Biochemist: A phenylalanine on a helix marks this site on an EthD domain-containing protein from Nocardioides. The binder is a nanobody, numbered sequentially rather than by an antibody scheme.

The target is: MFRLTVQYDVPSDPATFDTQYFSQHVPLCASIPGLQATTFSKPRVVGPGTAPYLVAELDFEDVDSFKAAMASPEMGAVAADADTLPAGRVMFTGQLSDG

The starting design is: QVQLVESGGGLVQAGGSLRLSCAVSGRALRRDAMGWFRQAPGKEREFVAGIRWSSGSTYVADSAKGRFTISRDNAKNSVYLQMDSLKPEDTALYYCAAAVYLPDGGELEESYVSYWGQGTQVTVSS

Structure prediction before any mutation:
Amino acid sequence: MFRLTVQYDVPSDPATFDTQYFSQHVPLCASIPGLQATTFSKPRVVGPGTAPYLVAELDFEDVDSFKAAMASPEMGAVAADADTLPAGRVMFTGQLSDG
Amino acid sequence: QVQLVESGGGLVQAGGSLRLSCAVSGRALRRDAMGWFRQAPGKEREFVAGIRWSSGSTYVADSAKGRFTISRDNAKNSVYLQMDSLKPEDTALYYCAAAVYLPDGGELEESYVSYWGQGTQVTVSS
Repeated sequence: MFRLTVQYDVPSDPATFDTQYFSQHVPLCASIPGLQATTFSKPRVVGPGTAPYLVAELDFEDVDSFKAAMASPEMGAVAADADTLPAGRVMFTGQLSDG
Repeated sequence: QVQLVESGGGLVQAGGSLRLSCAVSGRALRRDAMGWFRQAPGKEREFVAGIRWSSGSTYVADSAKGRFTISRDNAKNSVYLQMDSLKPEDTALYYCAAAVYLPDGGELEESYVSYWGQGTQVTVSS
């Protein structure tokens, strides 16, 4: 599995962010070609440090499936919608390995 | 792709019963809650019943209390609405709904719904 991770900063208005994210943004992700699974979490820090407000994990079969998704108009629409969300974000990718 | 597929709607006489079903199809869907909304002609869509997926806790709108029961089948990935003592006022298009996230202690409400079904018509004749 190849994973795209999106971490959102704490929004100034969490209720507005949540409703826009789950009612508008999440349904758009359903159309991404090759998407195998999507998970969401609201993490809490363990020990010292800070945690993001919300973490989304989008899983693809492999890097080639991810690259095809990134080239798709569906992902373009998702990226455009993400720019309207009232929180900053960081995105990164990685190959998943067994532990 | 995630799809919610309703069934069980139809025409029934007042005082009768219907059982609505909603199955999740496509890729696996983790959700905090599922439920039912309805929309009568010329009216706003309104909440009917909801169930929190992990706990099985249910909530039913006042207009349906004592008459409608929501339940789930984890193995079939399905939610059901048993509607008893039906009235003409229950005539509406009934939508299955899924919320992938709800705040703790929150009840299913339209602003958190991520996925909607196409709707199944229920018509109650007098």

Structural biologist: The structures are computed, and each change in binding reflects how a model rates the variant's interface, with nothing measured. That phenylalanine is target Phe22, which initially meets Val100, Tyr101 and Ser114 of the binder's CDR3.

Biochemist: The first trial combines R27Y and R30H in CDR1 with V100L. Is binding diminished?

Structural biologist: Yes, predicted binding falls sharply. Binder Arg27 and Arg30 only graze the target, while Val100 rests against target Phe22 and Phe40. Leucine might crowd those rings, but the variant has no reliable pose, and no single replacement can be blamed.

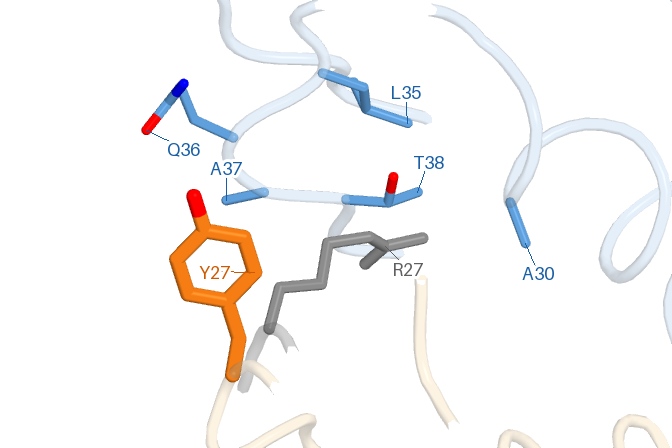
R27Y is overlaid on the earlier pose, with the old side chain gray, the new one orange, and target Ala30, Leu35, Gln36 and Thr38 blue. Only one of the repeated predictions is pictured each time, with dashes for its possible hydrogen bonds; the text counts only contacts that most of the models share.

Biochemist: What verdict would you give Y112T with S114D?

Structural biologist: Unfavourable; modelled binding drops greatly. Binder Tyr112 lies against target Asp18 and Thr19, and Ser114 hydrogen-bonds to the target's Phe22 backbone. Threonine has less reach and aspartate adds charge, so either could disturb this helix contact, though the variant cannot be placed with confidence.

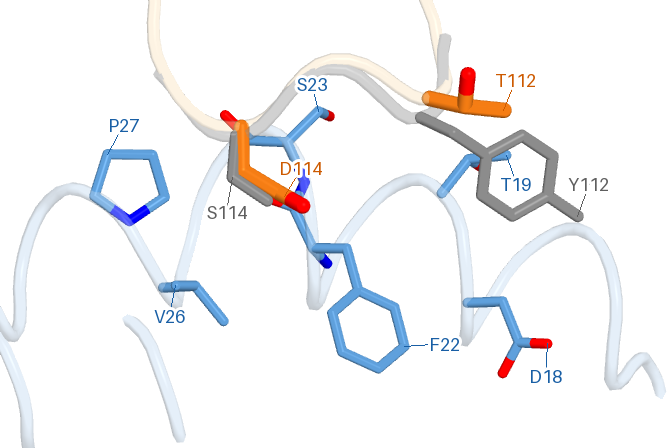
S114D and Y112T are superimposed on the earlier pose near target Asp18, Thr19 and Phe22.

Biochemist: And S114E alone: tighter, looser or the same?

Structural biologist: Much looser in the prediction, with no dependable pose. Serine's small hydroxyl can donate a hydrogen bond to the target backbone. Glutamate is longer, charged and normally unable to donate, which probably makes it a poor fit so near the helix.

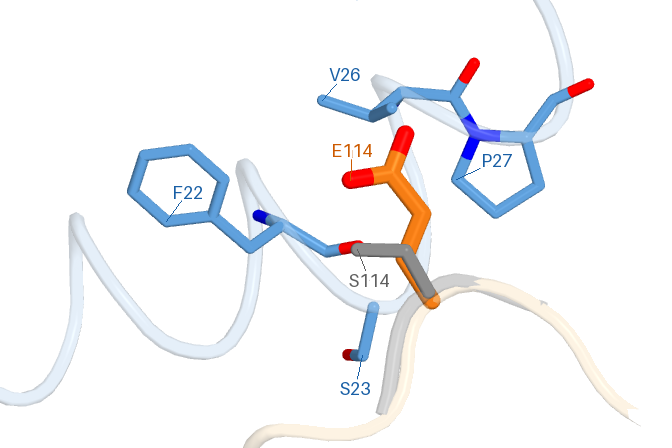
S114E is laid onto the earlier pose beside target Phe22, Ser23, Val26 and Pro27.

Biochemist: Does Y101E lose or gain affinity?

Structural biologist: It is predicted to lose a great deal. Binder Tyr101 contacts target Phe22 and Lys42, hydrogen-bonding to the lysine. Glutamate could in principle pair with that positive charge, but no convincing complex emerges, suggesting that charge cannot substitute for the ring.

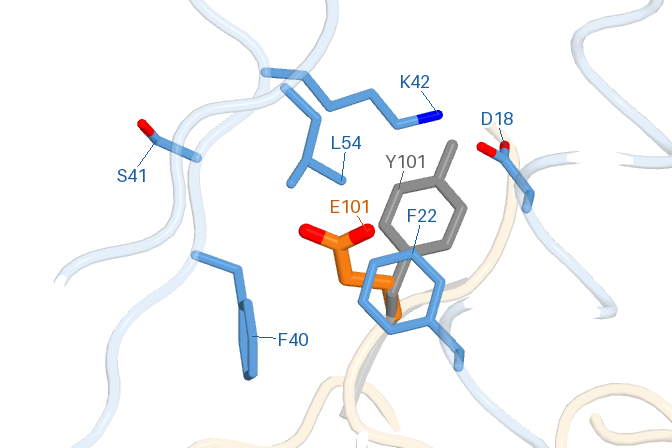
Y101E is overlaid on the earlier pose among target Phe22, Phe40 and Lys42.

Biochemist: Say whether V100T with Y112V hurts or helps.

Structural biologist: It hurts computed binding badly and leaves the pose uncertain. Threonine keeps valine's shape but brings a hydroxyl to a position facing target Phe22 and Phe40. Valine at binder position 112 has less reach toward target Asp18 and Thr19. Either could be costly.

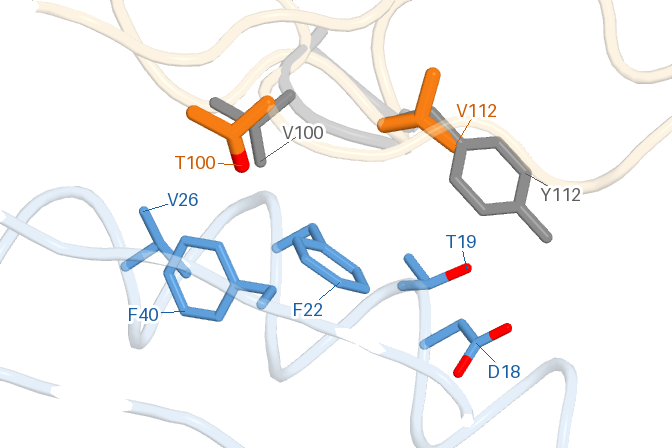
V100T and Y112V appear with target Asp18, Thr19, Phe22 and Phe40.

Biochemist: Is binding diminished with Y101Q?

Structural biologist: Yes, severely, in the model, and no trustworthy contacts remain to compare. Glutamine is neutral and can hydrogen-bond, so glutamate's charge is unlikely to be the whole problem here. Both lack the aromatic face that meets target Phe22.

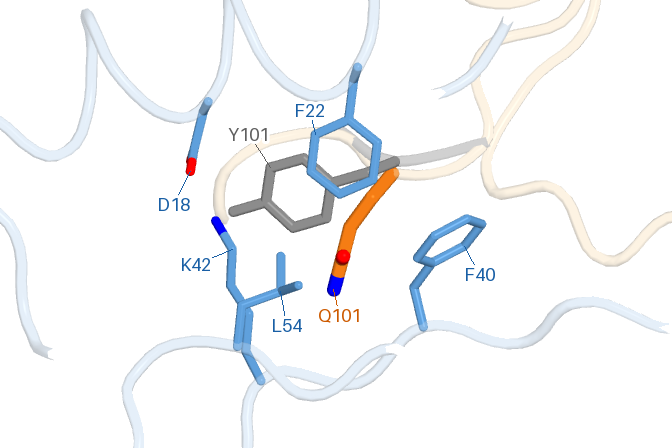
Y101Q is shown with target Phe22, Phe40 and Lys42.

Biochemist: What is your verdict on R27V, S114L and Y115S together?

Structural biologist: Unfavourable; expected binding goes far down, and the placement is unresolved. Leucine removes the hydroxyl that bonds to the target backbone, serine removes the ring against target Ala30, and valine replaces a lightly touching arginine. Their effects cannot be separated.

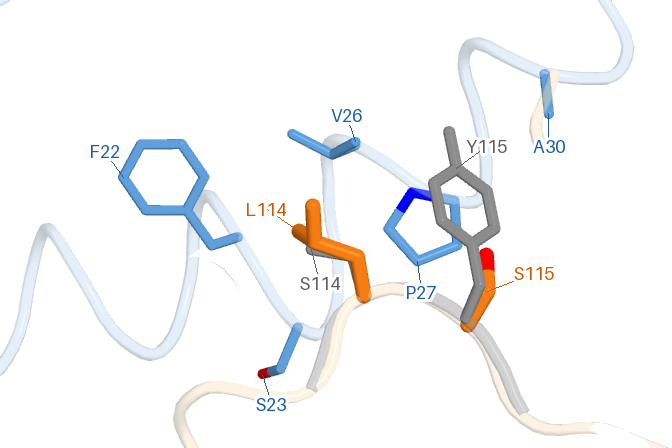
S114L and Y115S are superimposed on the earlier pose near target Phe22, Pro27 and Ala30.

Biochemist: Still on the starting design, are A28T and R31L together tighter, looser or the same?

Structural biologist: Tighter, by prediction, and both are carried forward. Neither CDR1 position holds a steady target contact before or after, but binder Tyr115 gains packing against target Pro27. The loop may settle differently, although the contacts do not show why.

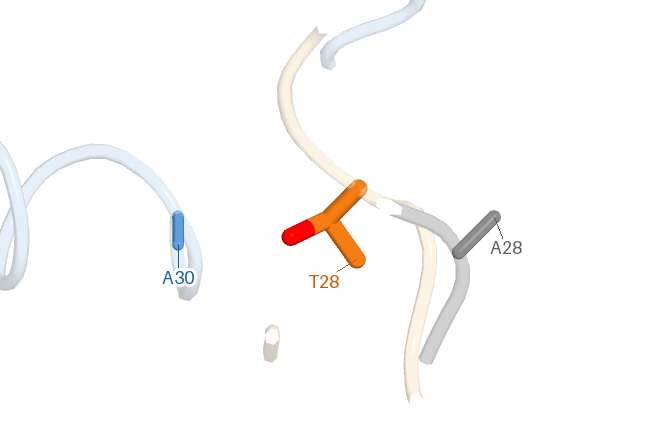
A28T is shown near target Ala30, with the old binder laid onto the new pose.

Biochemist: Does A99G gain or lose affinity against this new best design so far?

Structural biologist: It loses heavily in the prediction, with no reliable pose. Binder Ala99 has no steady target contact, so the cause may be indirect. Glycine frees the backbone, which in this sequence might unsettle its CDR3 neighbours Val100 and Tyr101.

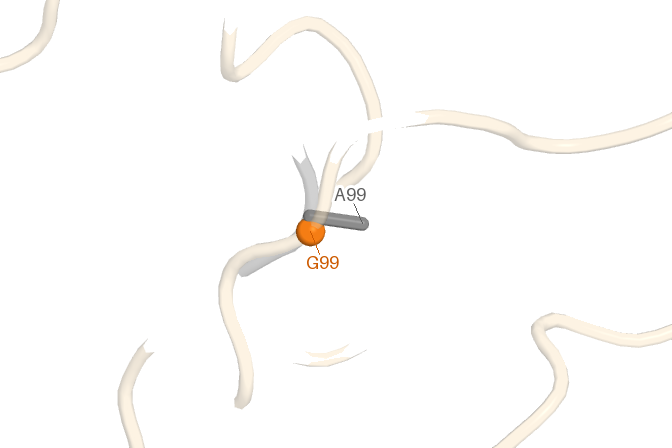
A99G is overlaid on the earlier pose, with no target residue close enough to draw.

Biochemist: Does L29F hurt or help?

Structural biologist: It helps modelled binding and is kept. Leu29 in CDR1 touches target Ala30 and Thr38; phenylalanine retains both and also reaches target Leu35. The larger ring plausibly covers more of this mostly nonpolar patch.

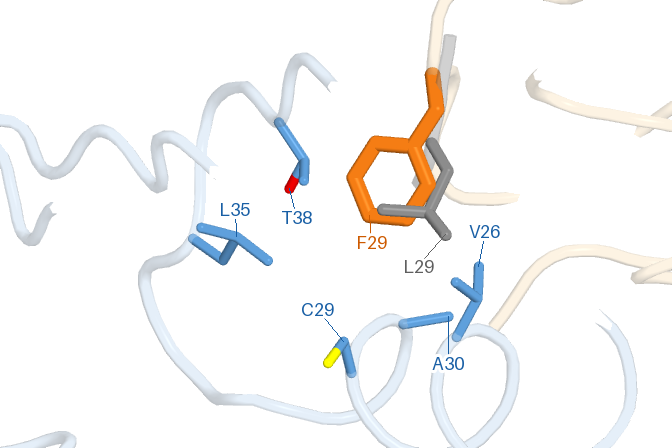
L29F is shown with target Val26, Cys29, Ala30, Leu35 and Thr38.

Biochemist: Is binding diminished in the trial of F29Q, S111Y and S114D?

Structural biologist: Yes, the predicted loss is large, and the pose is unclear. Glutamine makes the binder's Phe29 contact polar, while tyrosine adds bulk at CDR3 position 111. Aspartate again replaces the serine that bonds to target Phe22 and now also touches target Val26. Any could contribute.

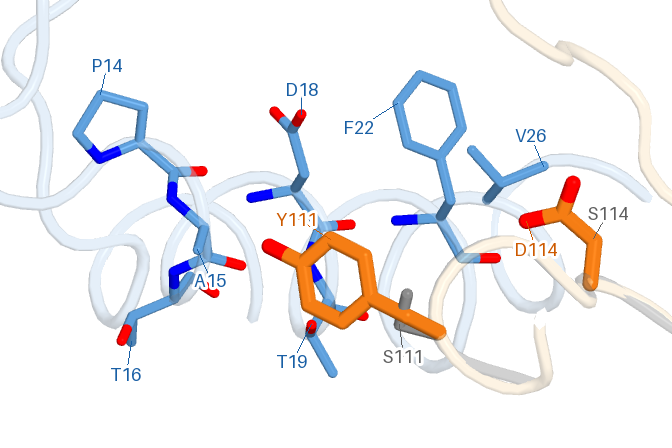
S111Y and S114D are laid onto the earlier pose near target Asp18, Thr19, Phe22 and Val26.

Biochemist: What verdict does L102Y get?

Structural biologist: Unfavourable; computed binding goes down. Neither side chain at this CDR3 position steadily touches the target. Binder Tyr112 actually gains a hydrogen bond to target Lys42, so the contacts leave the decline unexplained.

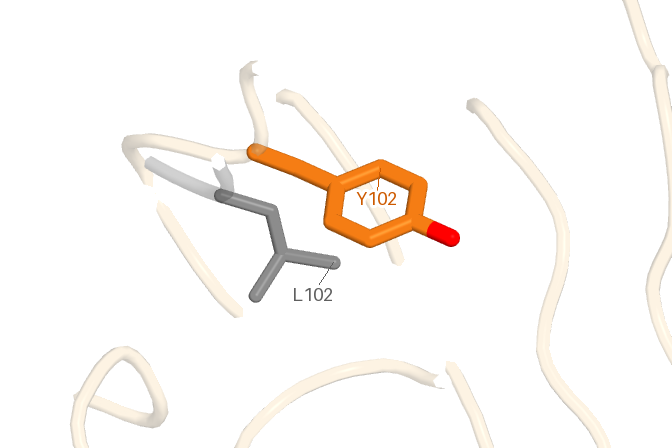
L102Y is shown with no target residue within drawing range.

Biochemist: S57R: tighter, looser or the same?

Structural biologist: About the same, as modelled, so serine stays. This CDR2 position makes no lasting target contact with either residue, so the added charge apparently finds no partner.

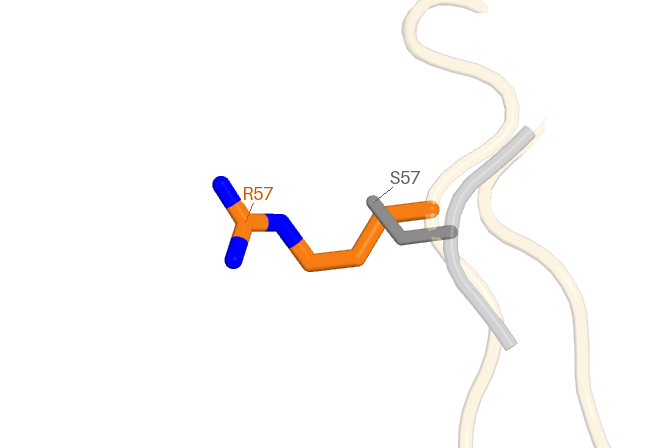
S57R appears with no target residue near enough to draw.

Biochemist: Does T28S with Y101F lose or gain affinity?

Structural biologist: It loses predicted affinity. Binder Ser28 brushes target Gln36, Ala37 and Thr38, where threonine has no steady contact. Binder Phe101 keeps tyrosine's packing against target Phe22 and Lys42. The missing hydroxyl might matter, but no hydrogen bond from it appears in the best design so far, and T28S could be responsible.

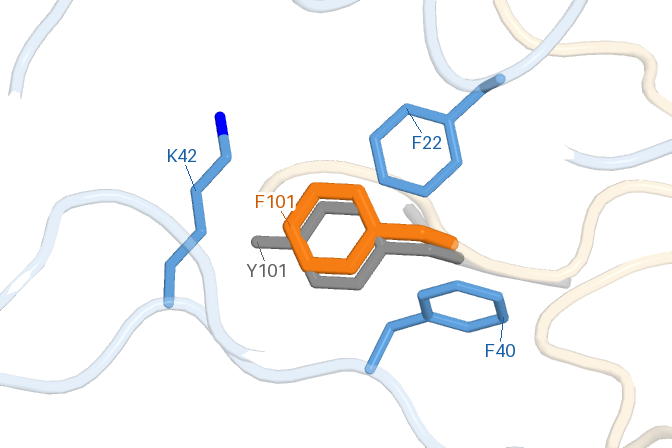
Y101F is shown beside target Phe22, Phe40 and Lys42.

Biochemist: Say whether F29E with S114T hurts or helps.

Structural biologist: It hurts greatly in the prediction. Binder Glu29 gives up phenylalanine's contacts with target Ala30, Leu35 and Thr38. Binder Thr114 preserves the backbone bond and the contact with target Val26, adding Pro27. That points toward charge on a nonpolar patch as the trouble, without isolating it.

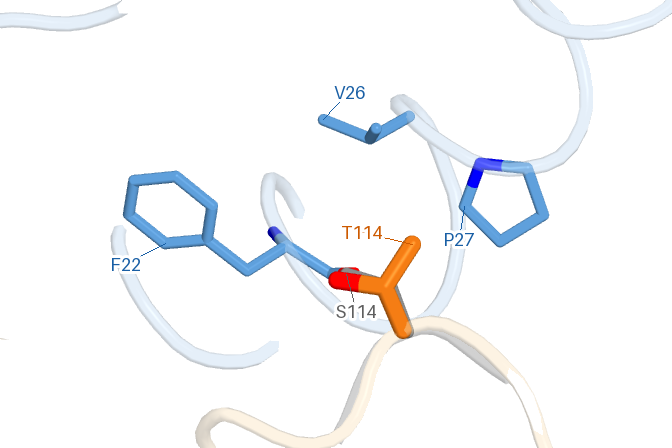
S114T is shown with target Phe22, Val26 and Pro27.

Biochemist: Do Y101L, Y112L and Y115R together diminish binding?

Structural biologist: Yes, expected binding drops steeply, with no credible pose. In the best design so far, binder Tyr101 meets target Phe22 and Lys42, Tyr112 meets target Asp18 and Phe22, and Tyr115 meets target Pro27 and Ala30. Replacing all three rings probably strips away much of CDR3's packing surface.

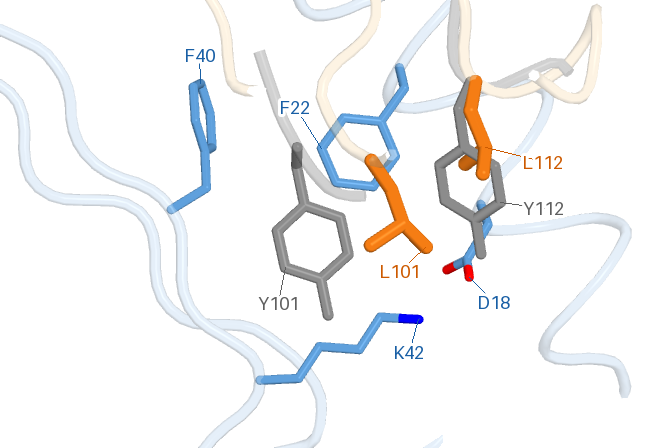
Y101L and Y112L are overlaid on the earlier pose with target Asp18, Phe22, Phe40 and Lys42.

Biochemist: Your verdict on R27G with Y112L?

Structural biologist: Unfavourable; modelled binding is far weaker. Binder Arg27 by now hydrogen-bonds to the backbone of target Ala30, Ile32 and Leu35 and leans on Leu35; glycine keeps none of this. Binder Leu112 still touches target Phe22 but loses tyrosine's packing and hydrogen bond with Asp18. Both losses plausibly count.

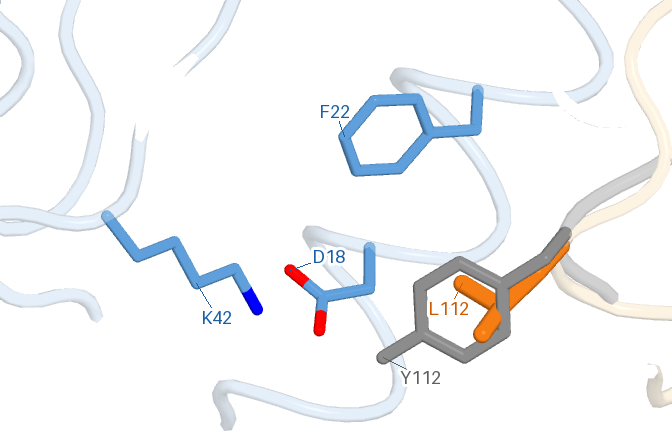
Y112L appears with target Asp18, Phe22 and Lys42.

Biochemist: F29L, A99G and L102Y together: tighter, looser or the same?

Structural biologist: Tighter, the model predicts, and all three are kept. Binder Leu29 retains target Ala30 and trades Leu35 and Thr38 for Val26 and Cys29. Binder positions 99 and 102 still make no steady contact. Elsewhere, binder Tyr101 gains target Ser41 and Tyr112 bonds to target Lys42, while binder Gln1 loses a hydrogen bond to target Ser31.

Only Tyr102 distinguishes this sequence from the earlier A99G variant, so it helps here despite hurting alongside Phe29 and Ala99. Perhaps glycine and tyrosine together permit a different CDR3 shape.

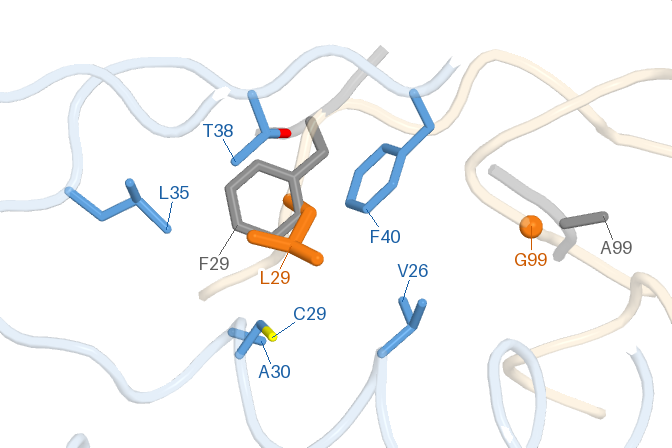
F29L and A99G are shown with target Val26, Cys29, Ala30 and Phe40.

Biochemist: Which design is best overall?

Structural biologist: That one, with a confidently modelled interface and far better predicted binding than the start. It carries A28T, R31L, A99G and L102Y, with Leu29 restored.

Its sequence is: QVQLVESGGGLVQAGGSLRLSCAVSGRTLRLDAMGWFRQAPGKEREFVAGIRWSSGSTYVADSAKGRFTISRDNAKNSVYLQMDSLKPEDTALYYCAAGVYYPDGGELEESYVSYWGQGTQVTVSS

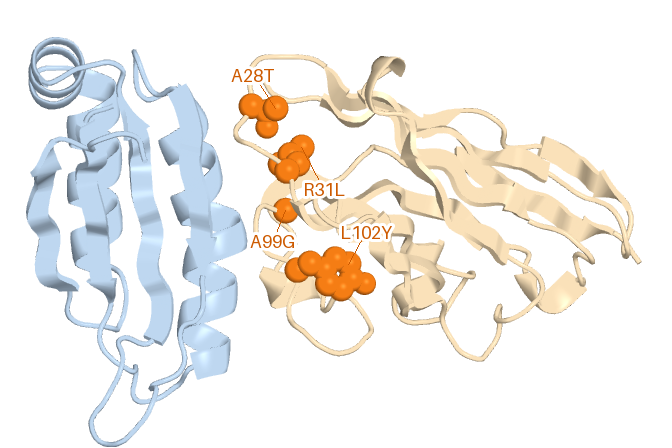
The final complex shows the target in pale blue and the binder in pale orange, with side chains that differ from the start as orange spheres.

Biochemist: What does this target want from a binder?

Structural biologist: The predictions favour nonpolar and aromatic cover for target Phe22 and Phe40, supplied by a compact Val100 and by Tyr101. They favour tyrosine at binder position 112, packing against target Phe22 while hydrogen-bonding to Asp18 and Lys42, and a small hydroxyl side chain at 114 for the Phe22 backbone.

Farther along the helix, binder Tyr115 covers target Pro27, and a hydrophobic residue at binder position 29 suits the patch around target Ala30. Binder Asp104 forms a salt bridge with target Arg44, though no trial tests it.

The predictions argue against acids at binder position 114 and glutamate or glutamine at 101. Less directly, they discourage polar residues at 29 and removing Arg27 or the interface tyrosines. Positions without steady contacts, such as 99 and 102, are best judged in combination, because replacements that weaken predicted binding separately can belong to a better design together.